# Side-chain swaps in an antibody Fv against a DUF6968 protein

Our target is a DUF6968 domain-containing protein from Pseudomonadota.

Target sequence: MSTEQDDFQVSLERRLKVQRNPDSIVDIIIQIGYPKWTEPDIEARCPVAIRGDLGRVSDIAGIDPIDAMKNALTFVETYLKQKDSQTKVLWPDGESYF

Starting Fv, numbered sequentially along each chain: VH: QVQLQQPGTDLVKPGASVKLSCKASGYILTAFFFHWVKQRPGQGLEWIGNIFNELTFSNQNEKFKNKATLTVDKSSSTAYMHLSSLTSEDSAVYYCAIDFDGEVYWGQGTTLTVSS VL: DIVMTQSQKFMSTSVGDRVSVTCKASQNIGNELAWYQQKPGQSPKALIYSASNRQSGVPDRFTGSGSGTDFTLTISDVQSEDLTEYFCEQYYKHPFTFGGGTKLEIK

Structure prediction before any mutation:
């Protein structure tokens, strides 16, 4: 059952941890929705959230649904790489994500 | 240190437009959002929208859809907010802020006065 | 839009005391709640993100708690510089929205 007040239906999700220092490890969840046409044959958009971090991000645009999903994944990777350079991004078992 | 530079004041006439700026410095950082927030005297804070510095992704409060347009010059890490059709209701302090890694840093704000 | 309610506009306290500022969301926002401090004539300063995580440089006397719809900022051992205004913000869903603010005053 969908919950009340849900922002978008989640299609893909990845649970990660962020270690700011040895004693501070927090959970984040990458959520990617379903890409869909917003303007037929011109633009599609894909919802993204990084729960526990940025929260609701953007509906990432592309020239079609596949391109929108690709761009959403590219945004997530770009953001996580920068985060890893400032803190440490980990898999749930504690191994380095990058 | 992260620093956000905003002009301190701007005075404009009703019906005109203005372009407010926010320059981020002090980091070698490219993947972050600029946020814009409005604060009128005696009123709370209103989120106007944000824009991603690295790629052109923006989100905007529907309330400001026809009022504010957000852009960014990623090479200079400078965000801009264009406000159109100004009225006295647009007189406010406009803050920019950036967030990354859960932490948020605010500029000192630009006081915009719309006066006939 | 998610409405963030800070039911107390003003609260009186004394230096050395413990005070709690509350914030209620009109719907479940998980833990995507931030707290900001704003002194007169200054820009906001971030205190708490993700409901309970302290931003770097923020004193230990500031703690955040809660999840879902009910959130609390607690200031222990209140200092004179803490007698100012506090806002909550949700960043779960666009548009992001702020509470109306709570001013702490000397008793």
């Amino acid at each position: 059952m969908s919950t009340e007040q849900d922002d978008f239906q989640v299609s893909l999700e990845r649970r990660l941890k962020v270690q700011r220092n040895p004693d501070s490890i927090v959970d984040i969840i990458i959520q990617i929705g379903y890409p869909k046409w917003t303007e037929p044959d011109i633009e599609a958009r894909c919802p993204v959230a990084i729960r526990g971090d940025l929260g609701r991000v953007s509906d990432i645009a592309g020239i079609d649904p596949i391109d929108a999903m690709k761009n959403a994944l590219t945004f997530v990777e770009t953001y996580l790489k920068q985060k890893d350079s400032q803190t440490k991004v980990l898999w749930p078992d504690g191994e380095s994500y990058f | 240190q992260v620093q956000l530079q905003q002009p301190g004041t701007d005075l404009v006439k009703p019906g005109a437009s203005v372009k407010l700026s926010c320059k981020a410095s002090g980091y070698i950082l490219t993947a972050f959002f600029f946020h814009w927030v409005k604060q009128r005297p005696g009123q709370g804070l209103e989120w106007i929208g944000n824009i991603f510095n690295e790629l052109t992704f923006s989100n905007q409060n529907e309330k400001f859809k026809n009022k504010a347009t957000l852009t960014v010059d990623k090479s200079s890490s400078t965000a801009y907010m264009h406000l159109s059709s100004l009225t006295s209701e647009d007189s406010a302090v406009y803050y920019c802020a950036i967030d990354f890694d859960g932490e948020v840093y605010w500029g000192q704000g630009t006081t915009l006065t719309v006066s006939s | 839009d998610i409405v963030m309610t800070q039911s107390q506009k003003f609260m009186s306290t004394s230096v050395g005391d413990r005070v709690s500022v509350t914030c209620k969301a009109s719907q479940n926002i998980g833990n995507e709640l931030a707290w900001y401090q704003q002194k007169p004539g200054q820009s906001p300063k971030a205190l708490i993100y993700s409901a309970s995580n302290r931003q770097s440089g923020v004193p230990d006397r500031f703690t955040g708690s809660g999840s879902g719809t009910d959130f609390t900022l607690t200031i222990s051992d209140v200092q004179s510089e803490d007698l100012t205004e506090y806002f909550c913000e949700q960043y779960y869903k666009h548009p992001f929205t702020f509470g109306g603010g709570t001013k702490l005053e000397i008793k």

Every structure and binding effect I describe is a computational prediction, not a measurement.

## Heavy D101T

We begin in CDR-H3, turning heavy Asp101 into threonine. The aspartate forms a salt bridge with target Lys83, but also sits near the like charge of target Asp53. Incorporating D101T is predicted to leave affinity about where it is.

Threonine only grazes target Asp53, Lys83 and Gln86. Removing the charge takes away both an attraction and a repulsion, which may cancel. The starting design remains the current lead.

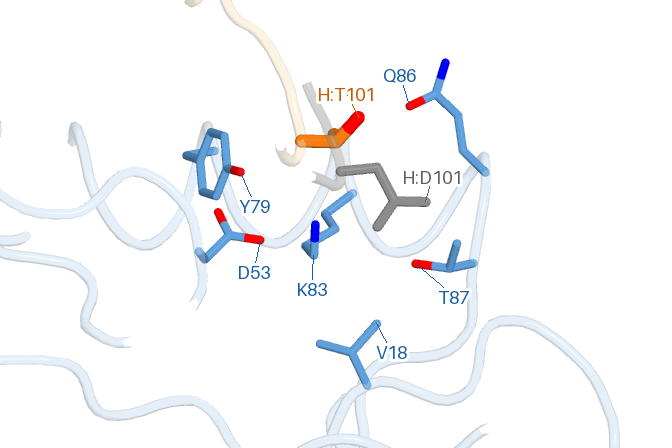
Heavy D101T, with the old side chain in gray, the new one in orange, and target residues including Asp53, Lys83 and Gln86 in blue. These views use one predicted model apiece and draw its polar contacts as dashes; the discussion ignores those that don't recur across predictions.

## Light E32T

Now we put threonine in place of light Glu32 in CDR-L1. This glutamate lies against target Arg51, pairs with its charge, and hydrogen-bonds to the backbone of target Gly52. We evaluate E32T for its effect on binding, and the computed call is strongly unfavorable.

The variant cannot be placed reliably on the target, so I have no new contacts to describe. A short, neutral side chain probably cannot replace that anchor on the arginine. We keep the glutamate.

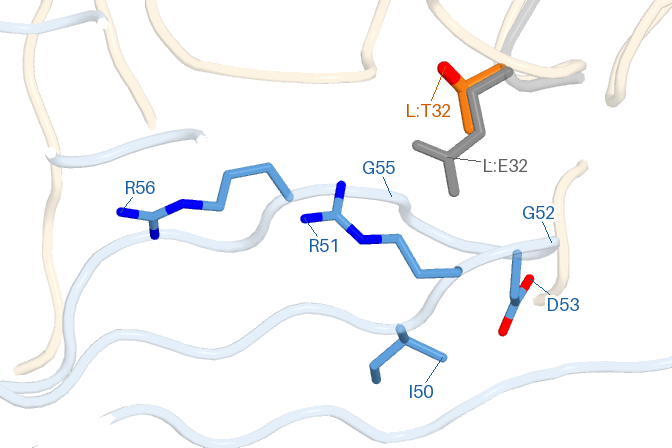
Light E32T, with target Arg51, Gly52 and neighboring residues.

## Heavy D99R

Heavy Asp99 in CDR-H3 just brushes target Leu54, and this swap reverses its charge. If the binder is edited by D99R, it is expected to bind more strongly.

Arginine rests against that leucine. Heavy Phe100 picks up target Tyr79, and heavy Phe33 and Asn50 reach target Ser58, although some other packing is lost. The longer side chain likely fills the space better, and shedding a negative charge near target Asp53 may help. This variant becomes the current lead.

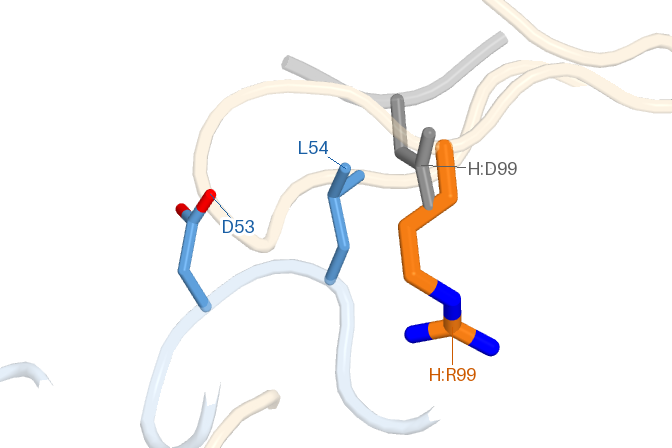
Heavy D99R, with target Asp53 and Leu54.

## Heavy L29N

In CDR-H1, heavy Leu29 leans on Gln82 in a target helix. Asparagine is similar in size, but polar. With L29N on the binder, predicted affinity decreases relative to the current lead.

Asparagine hardly reaches the glutamine, and neighboring heavy Thr30 trades its backbone hydrogen bond to that residue for simple packing. Leucine may help seat this loop against the helix, and it stays.

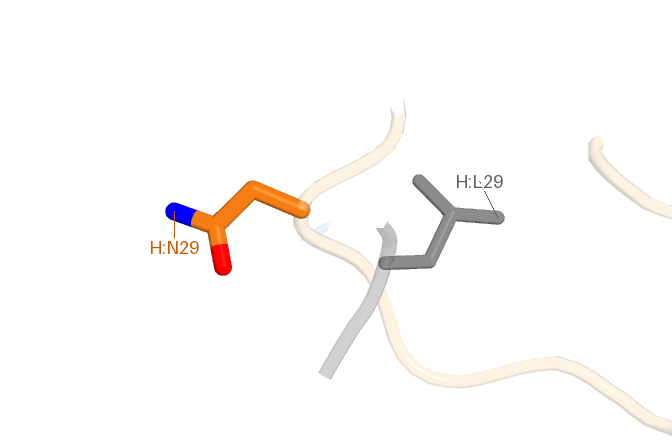
Heavy L29N, with the old binder laid onto the new pose and no target residue close enough to draw.

## Heavy L29R

At the same position, we exchange the leucine and its contact with target Gln82 for arginine. Incorporating L29R is predicted to reduce affinity.

Arginine still meets target Gln82 and adds a hydrogen bond to target Gln86. Farther away, however, heavy Glu103 loses its salt bridge to target Arg20, and heavy Phe57 leaves target Ser58. The new bond apparently cannot make up for replacing leucine, perhaps because the binder sits differently. We set this variant aside.

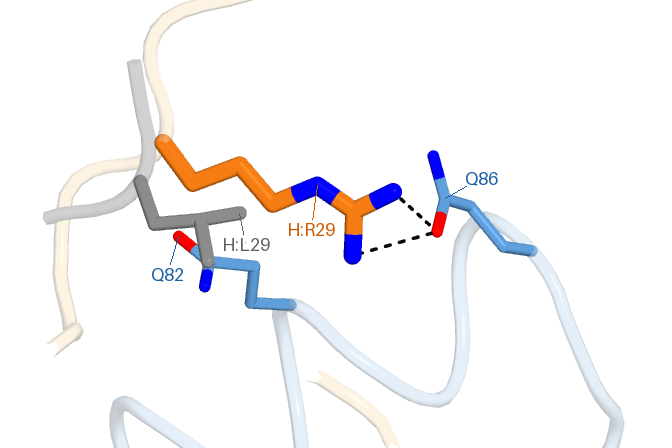
Heavy L29R, with target Gln82 and Gln86.

## Heavy G102F

Back in CDR-H3, heavy Gly102 makes a backbone hydrogen bond to target Asp53. What happens when it becomes phenylalanine? Evaluated for its effect on binding, G102F gets a strongly favorable prediction.

The ring lies against target Val18, Arg20, Asp53 and Lys83. Three of those are charged, but arginine and lysine have long hydrocarbon stems that suit an aromatic neighbor. The ring probably fills a hollow that glycine leaves empty. We carry D99R+G102F forward as the current lead.

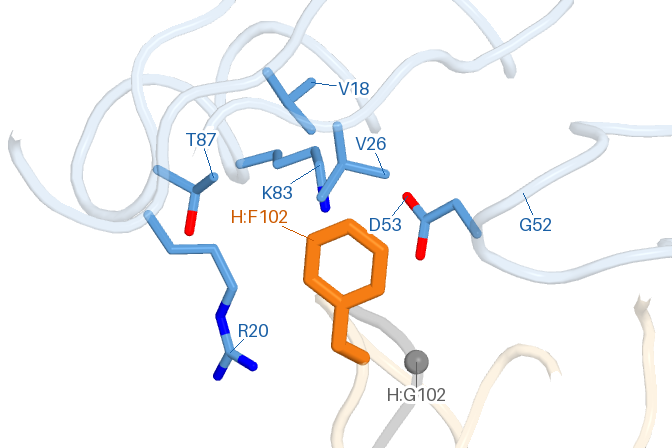
Heavy G102F, with target residues including Val18, Arg20, Asp53 and Lys83.

## Heavy L29N, revisited

Heavy Leu29 still touches target Gln82, and asparagine comes up again in this new background. If the current lead is edited by L29N, it is expected to bind much less strongly.

This time asparagine both contacts the glutamine and hydrogen-bonds to it, but heavy Thr30 loses its own hydrogen bonding there. Both asparagine variants sacrifice that neighbor's backbone bond, which suggests that the seating of the loop matters more than an added polar contact. Leucine stays.

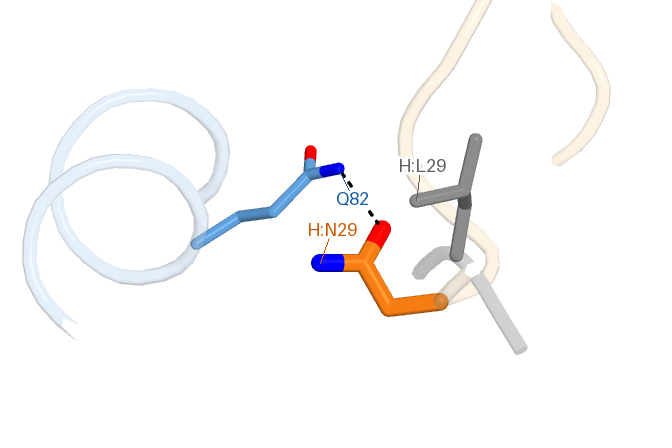
Heavy L29N, with target Gln82.

## Heavy A31Y

Two residues along, heavy Ala31 sits against Phe75 and Thr78 on the target helix, and we enlarge it to tyrosine. With A31Y in place, modelled affinity falls below that of the current lead.

Tyrosine keeps both contacts, and its backbone bonds to target Gln82. Meanwhile, heavy Phe33 leaves target Ile60, and heavy Asn50 and Ser58 lose hydrogen bonds to the target. The extra bulk may nudge the neighboring loops out of position, so we retain alanine.

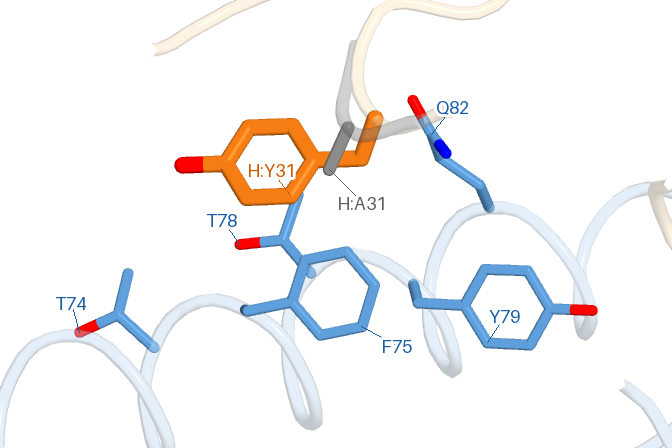
Heavy A31Y, with target Thr74, Phe75, Thr78, Tyr79 and Gln82.

## Heavy E103A

Heavy Glu103 in CDR-H3 forms a salt bridge with target Arg20, and here we trim it to alanine. Incorporating E103A is not expected to alter affinity appreciably.

Alanine makes no lasting contact with the target. A salt bridge can cost about as much in lost hydration as it returns in attraction, and that may be the case here. The current lead is unchanged.

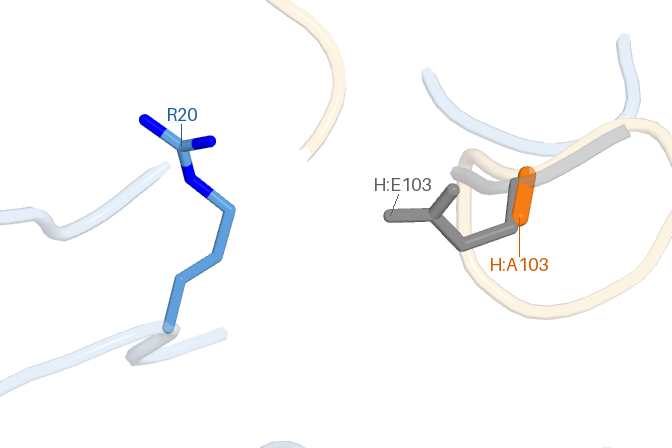
Heavy E103A, with target Arg20.

## Heavy F33I

Heavy Phe33 in CDR-H1 spans Val57, Ser58 and Ile60 on a target strand and Phe75 on the target helix. We evaluate the swap to isoleucine for its effect on binding, and the computed call is unfavorable.

Isoleucine holds on to target Val57 and Phe75 but misses the other two. It is hydrophobic too, so what it probably lacks is the ring's reach and broad face. Phenylalanine stays.

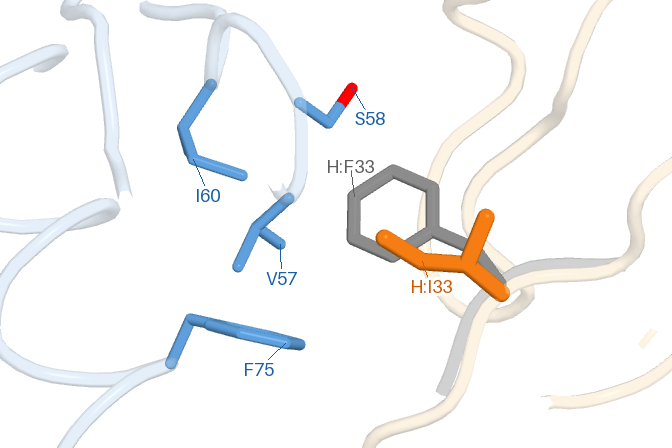
Heavy F33I, with target Val57, Ser58, Ile60 and Phe75.

## Light Y91Q

Over in CDR-L3, light Tyr91 covers target Leu54 and Gly55 and makes a backbone-to-backbone hydrogen bond with target Arg56. If we edit it to glutamine, the binder is predicted to bind less strongly.

The backbone bond survives, while the packing disappears. This suggests that the ring makes its own contribution, covering the strand in a way a flexible, polar side chain cannot. We keep tyrosine.

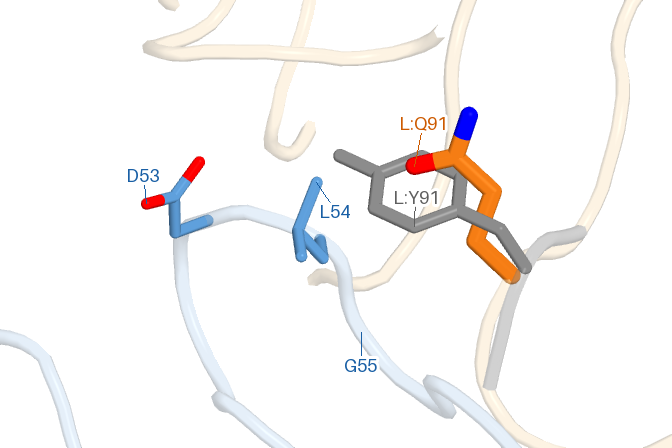
Light Y91Q, with target Asp53, Leu54 and Gly55.

## Heavy F102E

We return to heavy Phe102, lodged among target Val18, Arg20, Asp53 and Lys83, and replace it with glutamate. With F102E on the binder, computed affinity drops far below that of the current lead.

Glutamate does form salt bridges with target Arg20 and Lys83. But it also presses against the negative charge of target Asp53 and gives up target Val18. I read this as a site that rewards nonpolar bulk over charge pairing. The ring stays.

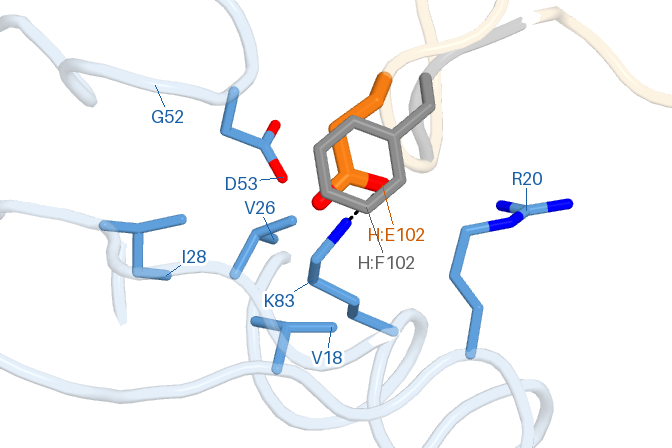
Heavy F102E, with target residues including Val18, Arg20, Asp53 and Lys83.

## Heavy E103Y

Next door, heavy Glu103, the salt-bridge partner of target Arg20, now becomes tyrosine. Incorporating E103Y is predicted to make little difference to affinity.

Tyrosine only skims the arginine. Since a small residue and a large one both stand in for glutamate, this position seems to contribute little. We continue with the same current lead.

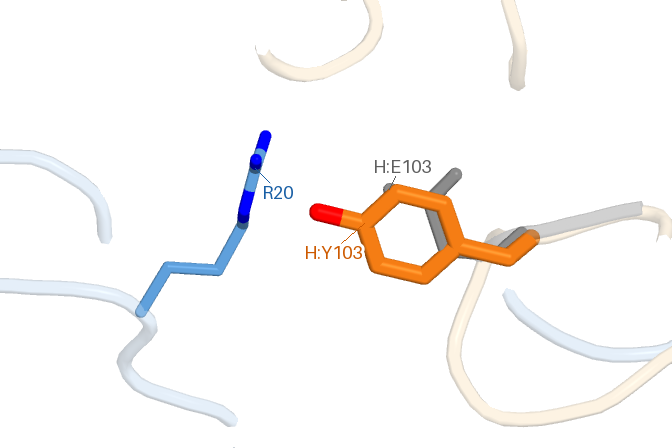
Heavy E103Y, with target Arg20.

## Heavy D101E

In the current lead, heavy Asp101 pairs with target Lys83, hydrogen-bonds to target Thr87, and bonds through its backbone to target Tyr79. Glutamate is one carbon longer. We evaluate D101E for its effect on binding, and the predicted call is neutral.

The salt bridge persists and a contact with target Gln86 appears, while both hydrogen bonds go. As with threonine earlier, the position seems able to trade contacts at little cost. We do not carry the swap forward.

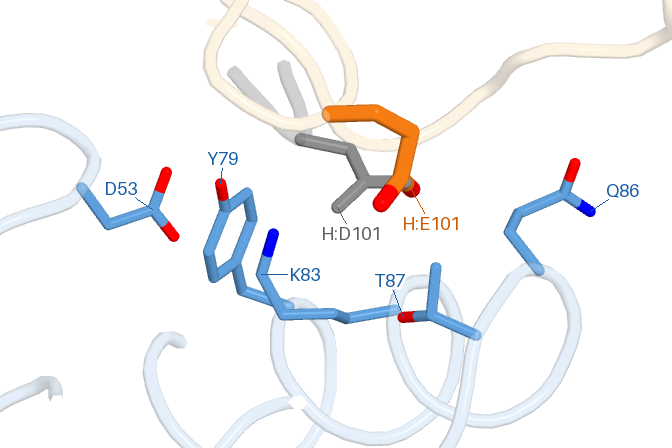
Heavy D101E, with target Asp53, Tyr79, Lys83, Gln86 and Thr87.

## Heavy F57I

In CDR-H2, heavy Phe57 rests on target Ile60 and Ala61. If we edit it to isoleucine, the binder is expected to bind more strongly.

Isoleucine keeps target Ile60 and reaches target Phe75, which heavy Leu55 now touches as well. Heavy Phe33 gains target Leu54, and other CDR-H1 contacts shift along the helix. The smaller, branched side chain may let this hydrophobic cluster close more snugly. Notice that the same substitution is unfavorable at heavy position 33, so local shape matters. The current lead is now F57I+D99R+G102F.

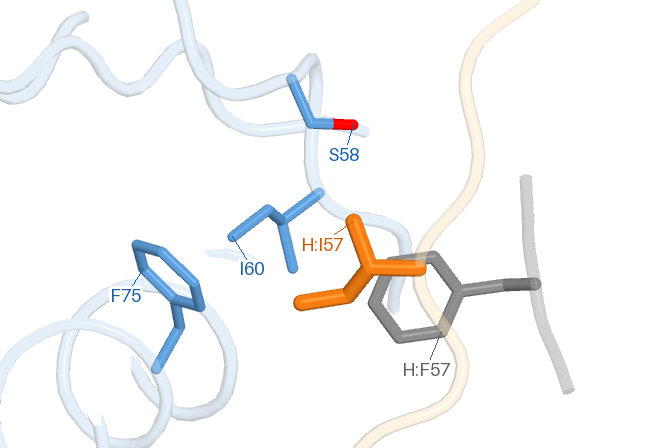
Heavy F57I, with the old binder laid onto the new pose beside target Ser58, Ile60 and Phe75.

## Light Q27M

Light Gln27 in CDR-L1 has no persistent contact with the target, and we change it to methionine. With Q27M on the binder, predicted affinity roughly matches the current lead.

Methionine makes only glancing contact with Gln5 and Asp6 in a target loop. It is probably too peripheral to bury much surface, and we leave glutamine in place.

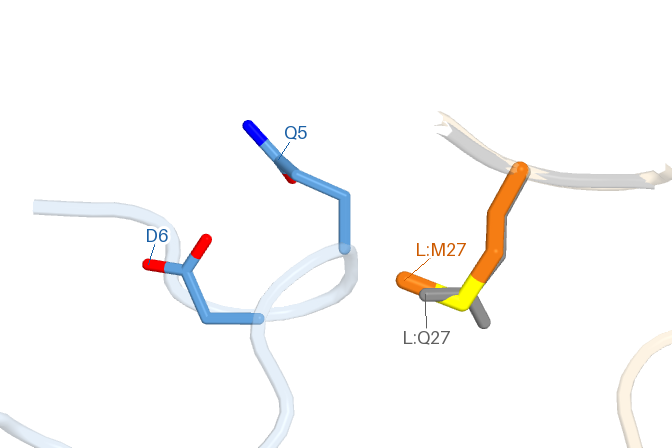
Light Q27M, with target Gln5 and Asp6.

## Heavy L55G

Heavy Leu55 in CDR-H2 lies against target Thr74 and Phe75, and glycine removes its side chain altogether. Incorporating L55G is predicted to reduce affinity sharply.

Glycine makes no stable contact, and CDR-H1 rearranges its hold on target Gln82. Lost hydrophobic packing is the likely cause, perhaps compounded by a more flexible loop. We keep leucine.

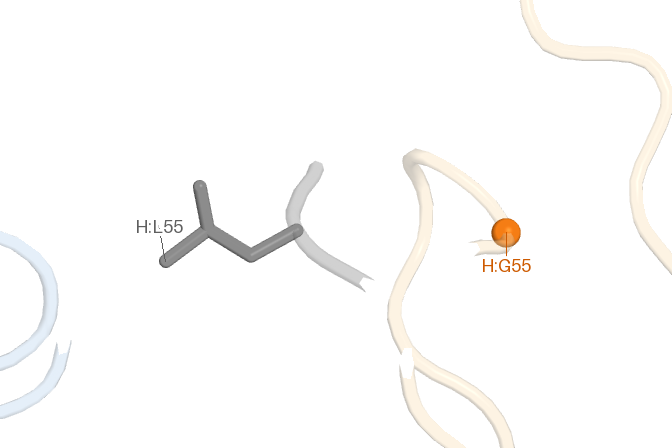
Heavy L55G, with the old binder laid onto the new pose and no target residue near enough to draw.

## Light K93W

Light Lys93 in CDR-L3 touches Asp7 in a target loop, and we swap it for tryptophan. Evaluated for its effect on binding, K93W gets a strongly unfavorable prediction.

Tryptophan touches both Asp6 and Asp7 of the target, so the contacts alone do not explain the drop. One possibility is that this acidic stretch prefers a positive neighbor to a bulky ring that screens it from water. Lysine stays.

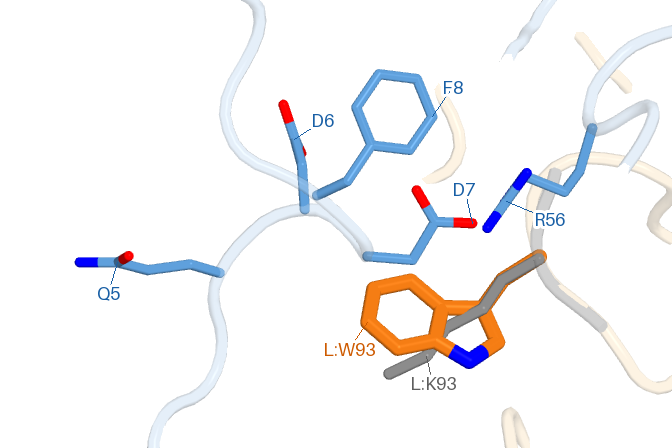
Light K93W, with target Gln5, Asp6, Asp7, Phe8 and Arg56.

## The resulting design

The best design overall carries heavy F57I+D99R+G102F with an unchanged light chain. It is predicted to bind far better than the start, and its interface is modelled with confidence.

Final sequence: VH: QVQLQQPGTDLVKPGASVKLSCKASGYILTAFFFHWVKQRPGQGLEWIGNIFNELTISNQNEKFKNKATLTVDKSSSTAYMHLSSLTSEDSAVYYCAIRFDFEVYWGQGTTLTVSS VL: DIVMTQSQKFMSTSVGDRVSVTCKASQNIGNELAWYQQKPGQSPKALIYSASNRQSGVPDRFTGSGSGTDFTLTISDVQSEDLTEYFCEQYYKHPFTFGGGTKLEIK

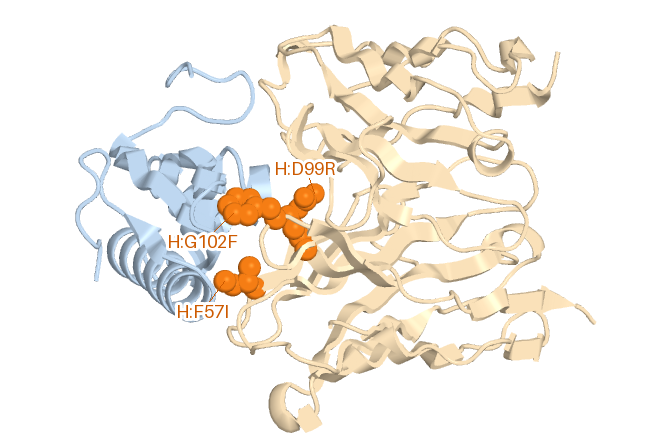
The whole final complex, with the target in pale blue, the binder in pale orange, and the side chains of heavy F57I+D99R+G102F as orange spheres.

## What this target wants from a binder

The predictions favor well-fitted nonpolar side chains in two places. One is heavy position 102, where phenylalanine ends up among target Val18, Arg20, Val26, Ile28 and Asp53. The other surrounds target Phe75, where the heavy chain does best with a ring at 33, leucine at 55 and isoleucine at 57. Along the target helix, they favor leucine at heavy 29 and a small residue at heavy 31, with the loop's backbone bonded to target Gln82. Beside target Leu54, they prefer arginine to aspartate at heavy 99.

On the light chain, they favor glutamate at 32 facing target Arg51, tyrosine at 91 over target Leu54, and lysine at 93 beside target Asp7. Heavy 101, heavy 103 and light 27 tolerate the swaps tried.

They argue against stripping side chains from the hydrophobic contacts, removing the acid at light 32, adding one at heavy 102, or putting large rings at heavy 31 or light 93. In these models, a new hydrogen bond or salt bridge does not repay the loss of a hydrophobic side chain that fits well.